The starting design is a 66-residue minibinder that lays two helices against its target, a bacterial gamma-glutamylcyclotransferase AIG2-like domain-containing protein.

Target sequence: MLRPRPLFAYGTLQPGLAPAAIAALAARLRSAGEGRVRGVLYDLGPYPGVVLDPEAETWVFGTVLAVPDDSLLGELDRYEGPEFHRTETEALLTSGARLRCWIYEFRGNLRGAKIVVSGKWDGPLL

Starting binder: SVYTDEDRREYERIFIDRHALKGEIAEAEANGGVGLEEAEAKWERFQERVERFREAMAEKRRRAAQ

Computed backbone of the complex, before any changes:
Amino acid sequence: MLRPRPLFAYGTLQPGLAPAAIAALAARLRSAGEGRVRGVLYDLGPYPGVVLDPEAETWVFGTVLAVPDDSLLGELDRYEGPEFHRTETEALLTSGARLRCWIYEFRGNLRGAKIVVSGKWDGPLL
Amino acid sequence: SVYTDEDRREYERIFIDRHALKGEIAEAEANGGVGLEEAEAKWERFQERVERFREAMAEKRRRAAQ
Repeated sequence: MLRPRPLFAYGTLQPGLAPAAIAALAARLRSAGEGRVRGVLYDLGPYPGVVLDPEAETWVFGTVLAVPDDSLLGELDRYEGPEFHRTETEALLTSGARLRCWIYEFRGNLRGAKIVVSGKWDGPLL
Repeated sequence: SVYTDEDRREYERIFIDRHALKGEIAEAEANGGVGLEEAEAKWERFQERVERFREAMAEKRRRAAQ
């Protein structure tokens, strides 16, 4: 039986960063490591968005989360909404391994959002 | 921290309201589009609220850095 593809989380689904409103959803996703993906991270205010770009000189840092089953992916799709598209990416883990992951890529209107130069989301209130 | 309890409450309310608005849009879609234009207008106003929150928090960070 194939293992479910993990999720690369770069925002509010990461351990310790979930607001109370989504804590129960976030708690169902167990951390399986840390890594990075090629792209640009934007500050959308209460949450970030990534635009993947395999040619970027920049990295977006995040947490690889185990996804226990496909029904949770459906719940995540509903939570993320139409501005975030679930797609595939290759994460480079801090271990050096490369891993194919789901990721929620932002495809909405940036509305003048600023780039998070560090590539790492620490939450809007930290 | 430069953030107040009121800032933290607004942060949490944003996630609650986002979830509710996604529900309103989904309900309108399931009801043949009845009310969809209104729900989408609420979503647009919500996005403006998110932008205002982002700018308010950025301003607080800037003032703290001076």

The binder's first helix runs past target Pro19, Pro46 and Tyr47 toward Tyr79 to Gly81. Its second helix covers target Asp43 to Pro46, and both helices and the N-terminal loop meet target Leu125. All structures and binding effects described here are computed, not measured. Each variant is compared with the baseline, the best design up to that point.

The first substitution, I14E, replaces a binder isoleucine that rests on target Pro46. Introducing it lowers the predicted affinity. No reliable pose emerges, but a likely reason is the cost of burying a carboxylate against a nonpolar proline ring.

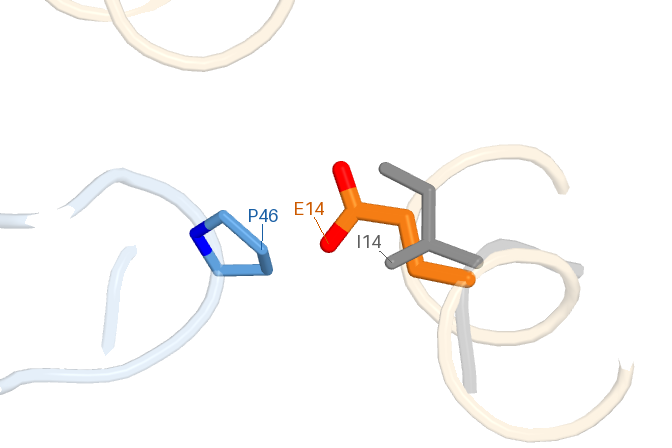
I14E is overlaid on the earlier pose beside target Pro46, with the old side chain gray, the new one orange and target residues blue. Each close-up shows one of several predicted models, with close polar atoms joined by dashes; the description keeps to bonds found in a majority of the models.

Q47I+R54L changes two positions in the second helix. Binder Gln47 grazes target Tyr47, Glu83 and Arg111, while binder Arg54 lies against target Leu44 and Gly45. In predicted binding, the advantage goes to the baseline. The variant has no dependable pose, and this comparison alone cannot assign blame.

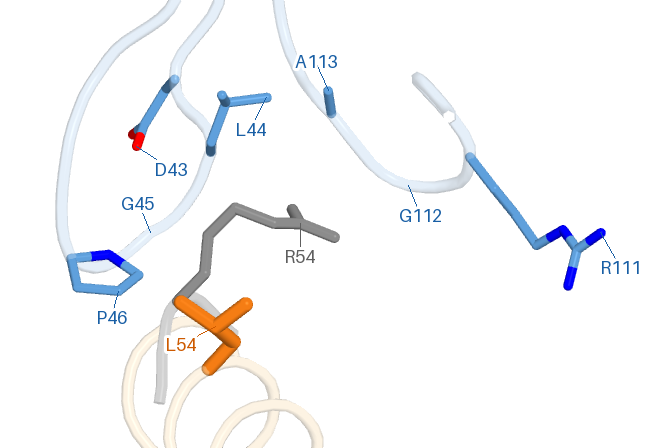
R54L is shown with target Asp43 to Pro46 and Arg111 to Ala113.

Next, Q47I alone replaces that loosely engaged glutamine. Recognition of the target is expected to improve, and the variant becomes the baseline. Binder Ile47 packs against target Arg111, probably using the hydrocarbon portion of the arginine as a nonpolar surface. This points to R54L as the liability in the preceding pair.

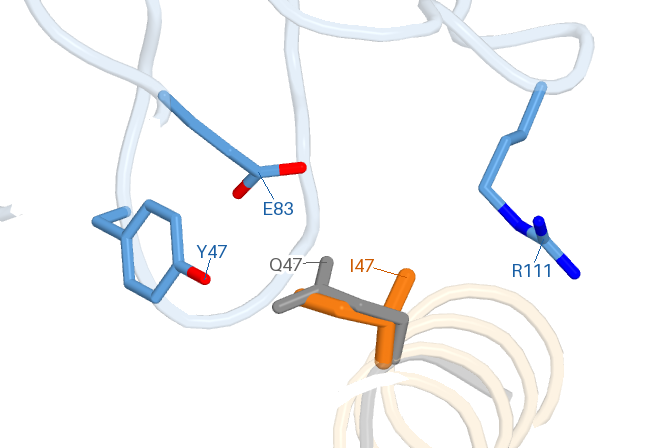
Q47I is shown with target Tyr47, Glu83 and Arg111.

I14M returns to the isoleucine on target Pro46. With it in place, the binder is predicted to bind far worse. Methionine still touches Pro46, but binder Arg8 and Tyr11 lose target Leu125, and binder Glu12 loses target Pro19. Hydrophobicity alone seems insufficient: isoleucine's compact, branched shape may help seat the helix.

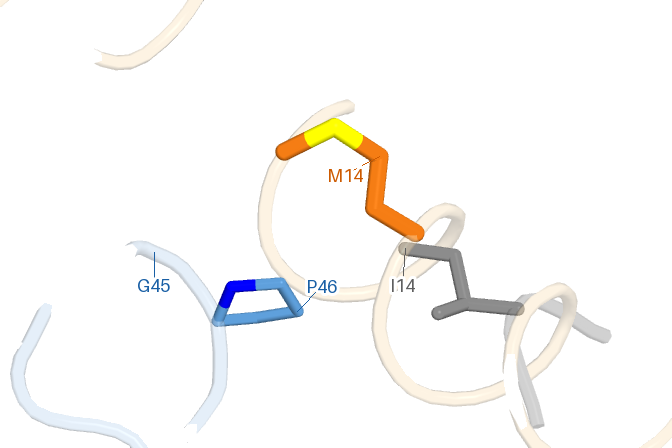
I14M is shown with target Gly45 and Pro46.

Y11R replaces a binder tyrosine that spans target Pro19, Pro46, Pro124 and Leu125. The substitution lowers the computed affinity. The pose shifts, with arginine keeping Pro46 and Pro124 and hydrogen-bonding to the backbone of target Leu126, while binder Glu12 loses Pro19. A flexible, charged chain probably fits among these prolines less well than a flat ring.

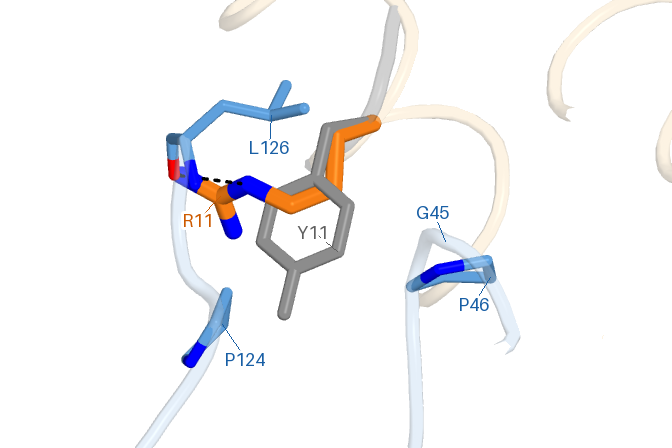
Y11R is shown with target Pro46, Pro124 and Leu126, the old binder overlaid on the new pose.

R54S shortens binder Arg54, which in this baseline touches target Asp43, Leu44, Gly45 and Ala113 and hydrogen-bonds to the backbone of target Arg111. The prediction favors the baseline by a wide margin. There is no trustworthy pose, but serine presumably lacks both the reach and the charge to serve these two loops.

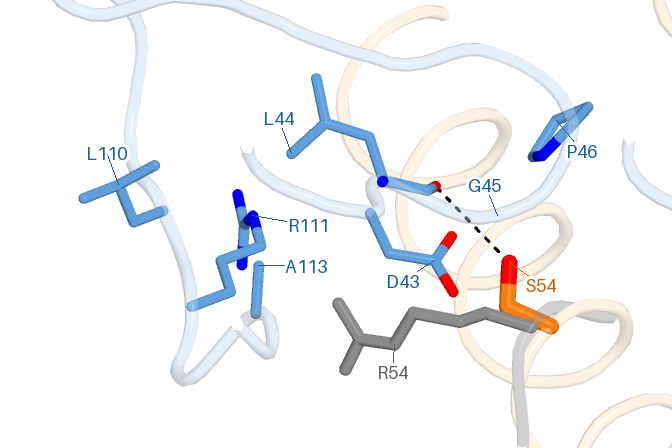
R54S is shown with target Asp43 to Pro46, Arg111 and Ala113.

E48K reverses the charge of binder Glu48, which has no steady target contact. Recognition is expected to deteriorate sharply, and the model finds no convincing pose. The contacts do not explain this, although repulsion from nearby target Arg111 is one possibility.

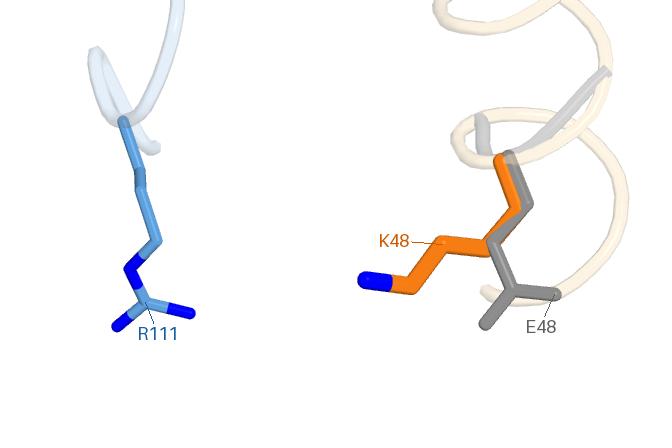
E48K is shown with target Arg111.

Y11L+H19P alters the tyrosine among the target's prolines and binder His19, which makes no lasting contact. The binder is predicted to bind much worse. Binder Leu11 does not reach target Pro19, and binder Glu12 loses target Pro19 and Ala20. The new proline gains no contact and may distort its helix, so either substitution could contribute.

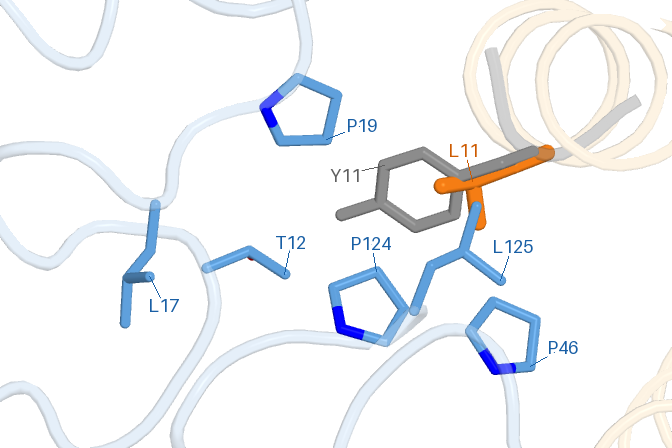
Y11L is shown with target Pro19, Pro46, Pro124 and Leu125.

S1F enlarges the binder's N-terminal serine, which only brushes target Leu126. Introducing it greatly lowers the predicted affinity. No pose can be trusted, and so faint an original contact offers no explanation.

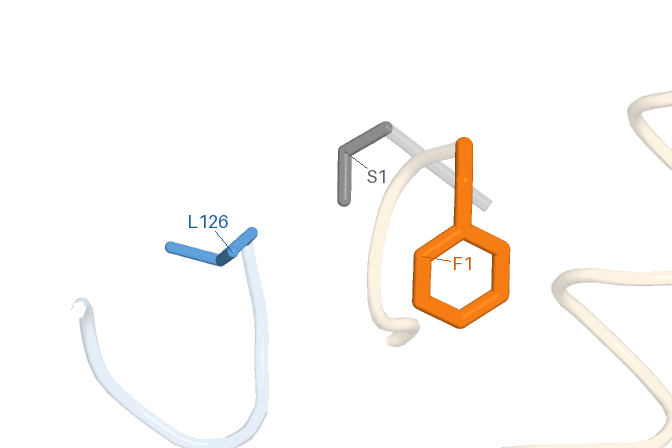
S1F is overlaid on the earlier pose beside target Leu126.

K22M replaces binder Lys22, which hydrogen-bonds to the backbone of target Tyr79 and Glu80 and touches Gly81. The modelled advantage lies with the baseline. The pose shifts, methionine settles against target Glu83, and binder Arg18 loses its own bonds to Tyr79 and Glu80. This stretch of backbone probably prefers a hydrogen-bond donor, which methionine's side chain lacks.

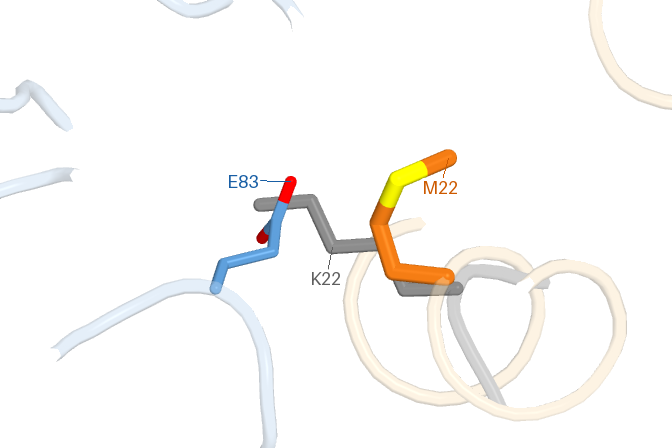
K22M is shown with target Glu83, the old binder overlaid on the new pose.

F15T+W43L removes two binder aromatics: Phe15 sits against target Thr12, Pro19, Pro46 and Tyr47, while Trp43 skims target Glu83. Recognition is expected to deteriorate severely, and no reliable pose results. Losing the well-packed phenylalanine is the more obvious suspect, but neither substitution is tested alone.

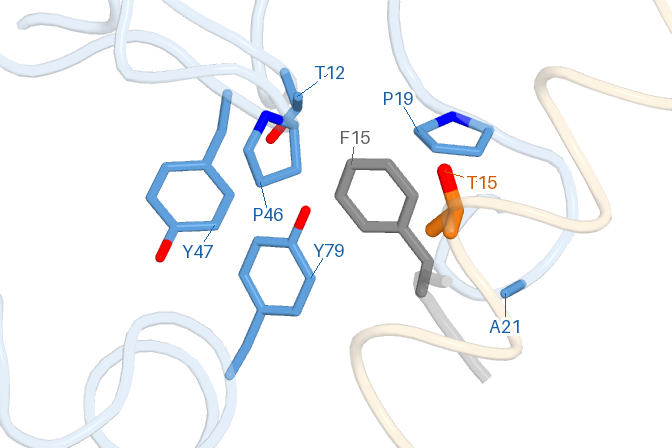
F15T is shown with target Thr12, Pro19, Pro46 and Tyr47.

H19L revisits the binder histidine that has no steady partner. With leucine there, the binder is predicted to bind better, and the substitution is carried forward. Binder Leu19 packs against target Ala21, Ile22 and Tyr79, although binder Arg18 loses target Tyr47. A helix-friendly hydrophobic residue apparently takes up a nonpolar patch that histidine leaves unused.

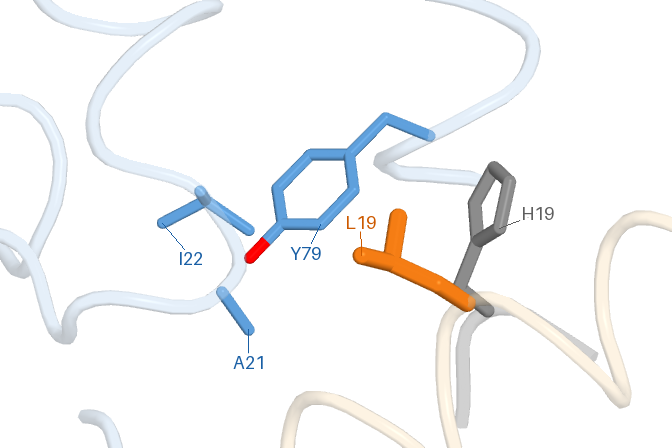
H19L is shown with target Ala21, Ile22 and Tyr79.

Y11L+R18K changes the tyrosine spanning target Pro19, Pro46, Pro124 and Leu125, along with binder Arg18, which bonds to the backbone of target Tyr79 and Glu80. The pair markedly lowers the computed affinity. Leucine keeps only Pro46 and Pro124, lysine keeps only the Tyr79 bond, and binder Glu12 again loses target Pro19 and Ala20. That echo of the earlier Y11L pair casts suspicion on the leucine.

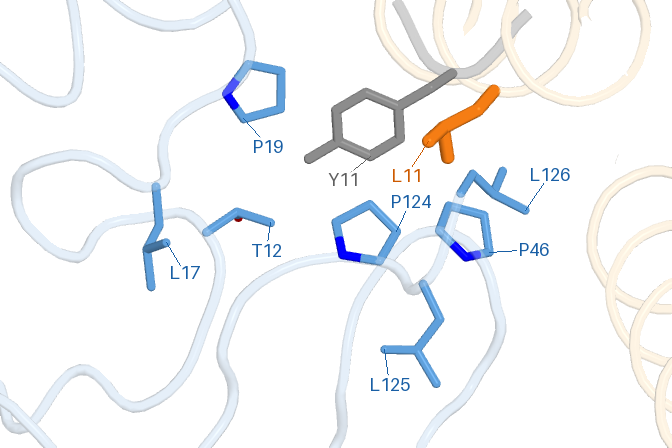
Y11L is shown with target Pro19, Pro46 and Pro124 to Leu126.

Y11L alone now replaces the same tyrosine. The baseline holds a large predicted advantage. Leucine touches target Pro46, Pro124 and Leu125 but misses Pro19, and binder Glu12 loses its packing and its hydrogen bond to the backbone of target Ala20. Y11L is thus enough for a heavy loss, perhaps because the tyrosine helps hold the Pro19 loop against the binder.

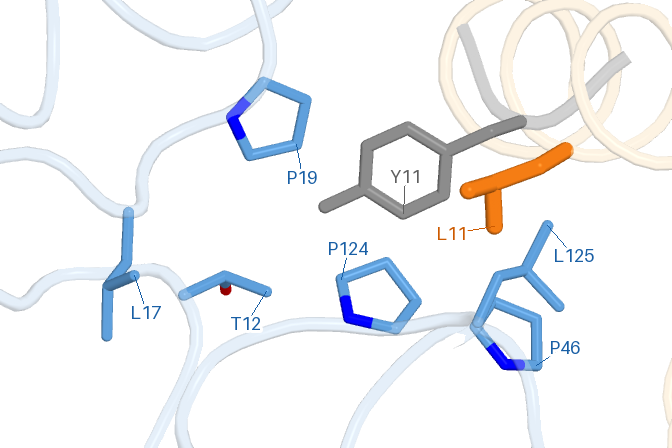
Y11L is shown with target Thr12, Leu17, Pro19, Pro46, Pro124 and Leu125.

R18K+K22S changes binder Arg18, bonded to the backbone of target Tyr79 and Glu80, and binder Lys22, here bonded to that of target Gly81. Recognition is expected to improve greatly, and this variant becomes the baseline. Binder Lys18 keeps both bonds and packs against target Tyr47 and Tyr79, while binder Ser22 bonds to the backbone of target Arg78. Farther along, binder Ile25 meets target Pro82 and binder Ala26 meets Arg78. Smaller donors may let the helix lie closer, though the credit belongs to the pair.

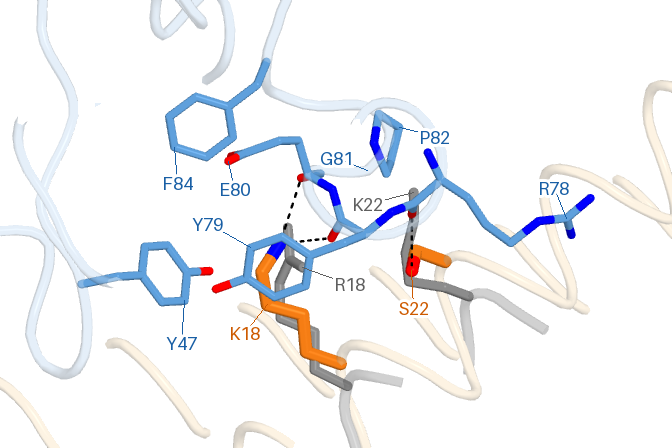
R18K+K22S is shown with target Tyr47 and Arg78 to Pro82.

L19I+R54K alters binder Leu19, now resting on target Tyr79, and binder Arg54, which touches target Leu44, Gly45 and Ala113 and bonds to the Arg111 backbone. Predicted binding is about the same, so the baseline stays. Isoleucine contacts target Ala21, Ile22 and Tyr79, while lysine keeps only Leu44 and Gly45. Both conservative changes may be tolerated, or a gain may offset a loss.

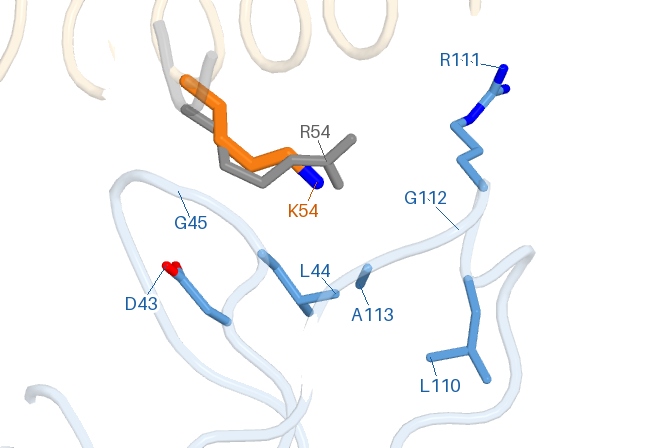
R54K is shown with target Asp43 to Gly45 and Leu110 to Ala113.

Y11A removes the ring lying across the target's three prolines and Leu125. The substitution lowers the predicted affinity. Alanine retains target Pro46 and Leu125, and binder Glu12 once more loses target Pro19 and Ala20. Every replacement tried for binder Tyr11 gives up Pro19, suggesting that this reach matters. The contacts do not explain why alanine costs less than leucine did on earlier baselines.

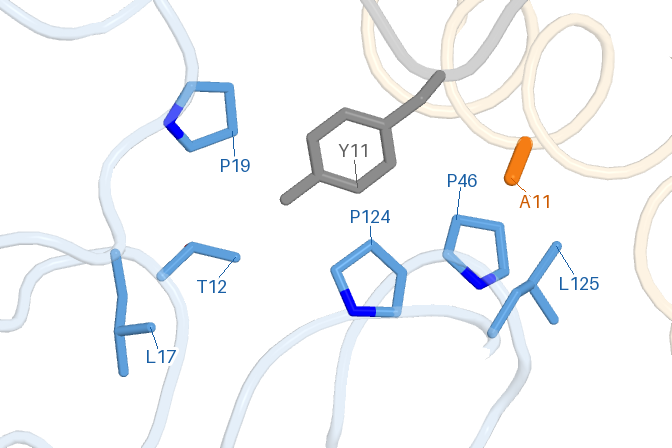
Y11A is shown with target Pro19, Pro46, Pro124 and Leu125.

Y3F removes the hydroxyl from binder Tyr3, which hydrogen-bonds to the backbone of target Pro124 and packs against Leu125. The prediction is roughly a tie, leaving the baseline in place. Phenylalanine keeps Leu125 and loses the bond, which therefore seems to add little, perhaps because water competes for it.

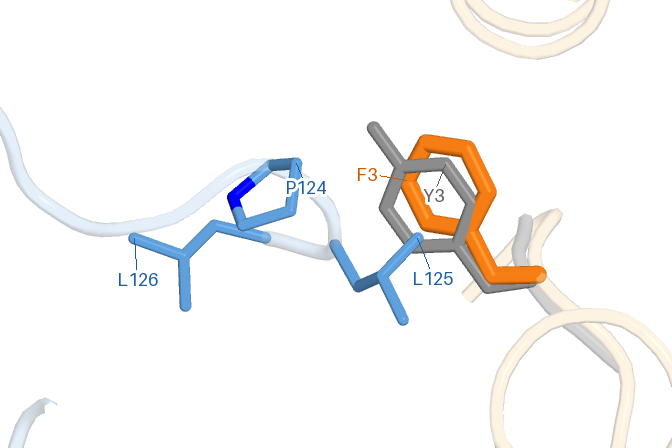
Y3F is shown with target Pro124, Leu125 and Leu126.

R54Q replaces the binder arginine linking target Leu44 and Gly45 with Arg111 and Ala113. Recognition is expected to deteriorate. Glutamine keeps only Leu44 and Gly45, just as lysine did. Since the lysine variant held level, positive charge near target Asp43 may matter, although the accompanying L19I clouds that comparison.

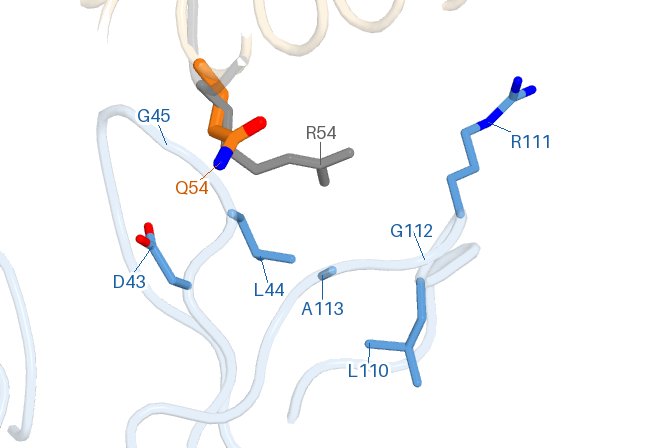
R54Q is shown with target Asp43 to Gly45 and Leu110 to Ala113.

The best design overall carries Q47I+H19L+R18K+K22S. It is predicted to bind far better than the starting design, with a confidently modelled interface.

Final binder: SVYTDEDRREYERIFIDKLALSGEIAEAEANGGVGLEEAEAKWERFIERVERFREAMAEKRRRAAQ

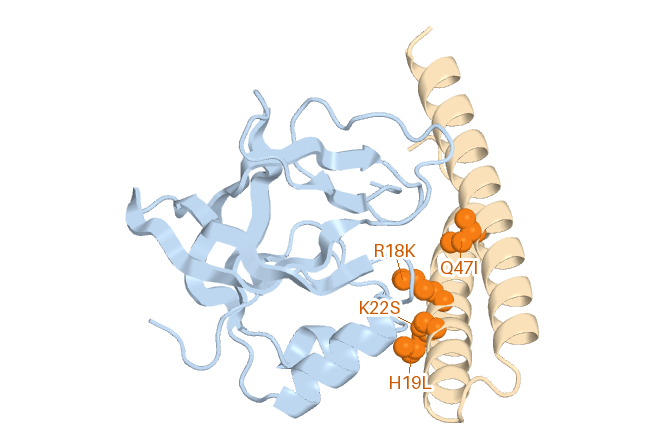
The final complex is shown with the target pale blue, the binder pale orange and the substituted side chains as orange spheres.

For this target, the predictions favor a closely fitted nonpolar center around its Pro19, Pro46, Pro124 and Leu125. On the binder, that means tyrosine at 11, isoleucine at 14 and probably phenylalanine at 15, with Glu12 held against target Pro19 and Ala20. Either tyrosine or phenylalanine serves at binder position 3.

Toward the edges, they favor hydrophobic side chains at binder positions 19 and 47, facing target Tyr79 and Arg111, and the donor pair Lys18 and Ser22 along the backbone of target Arg78 to Glu80. Binder position 54 appears to need a long, positive side chain. Salt bridges complete the modelled interface, from binder Glu44 and Glu51 to target Arg111 and from binder Arg61 to target Asp43, though none is tested directly.

The predictions argue against replacing binder Tyr11 or Ile14, even with another hydrophobic residue, and against methionine at 22 or a neutral residue at 54. They also disfavor lysine at 48 and phenylalanine at 1, so a position with little contact is not necessarily free to change.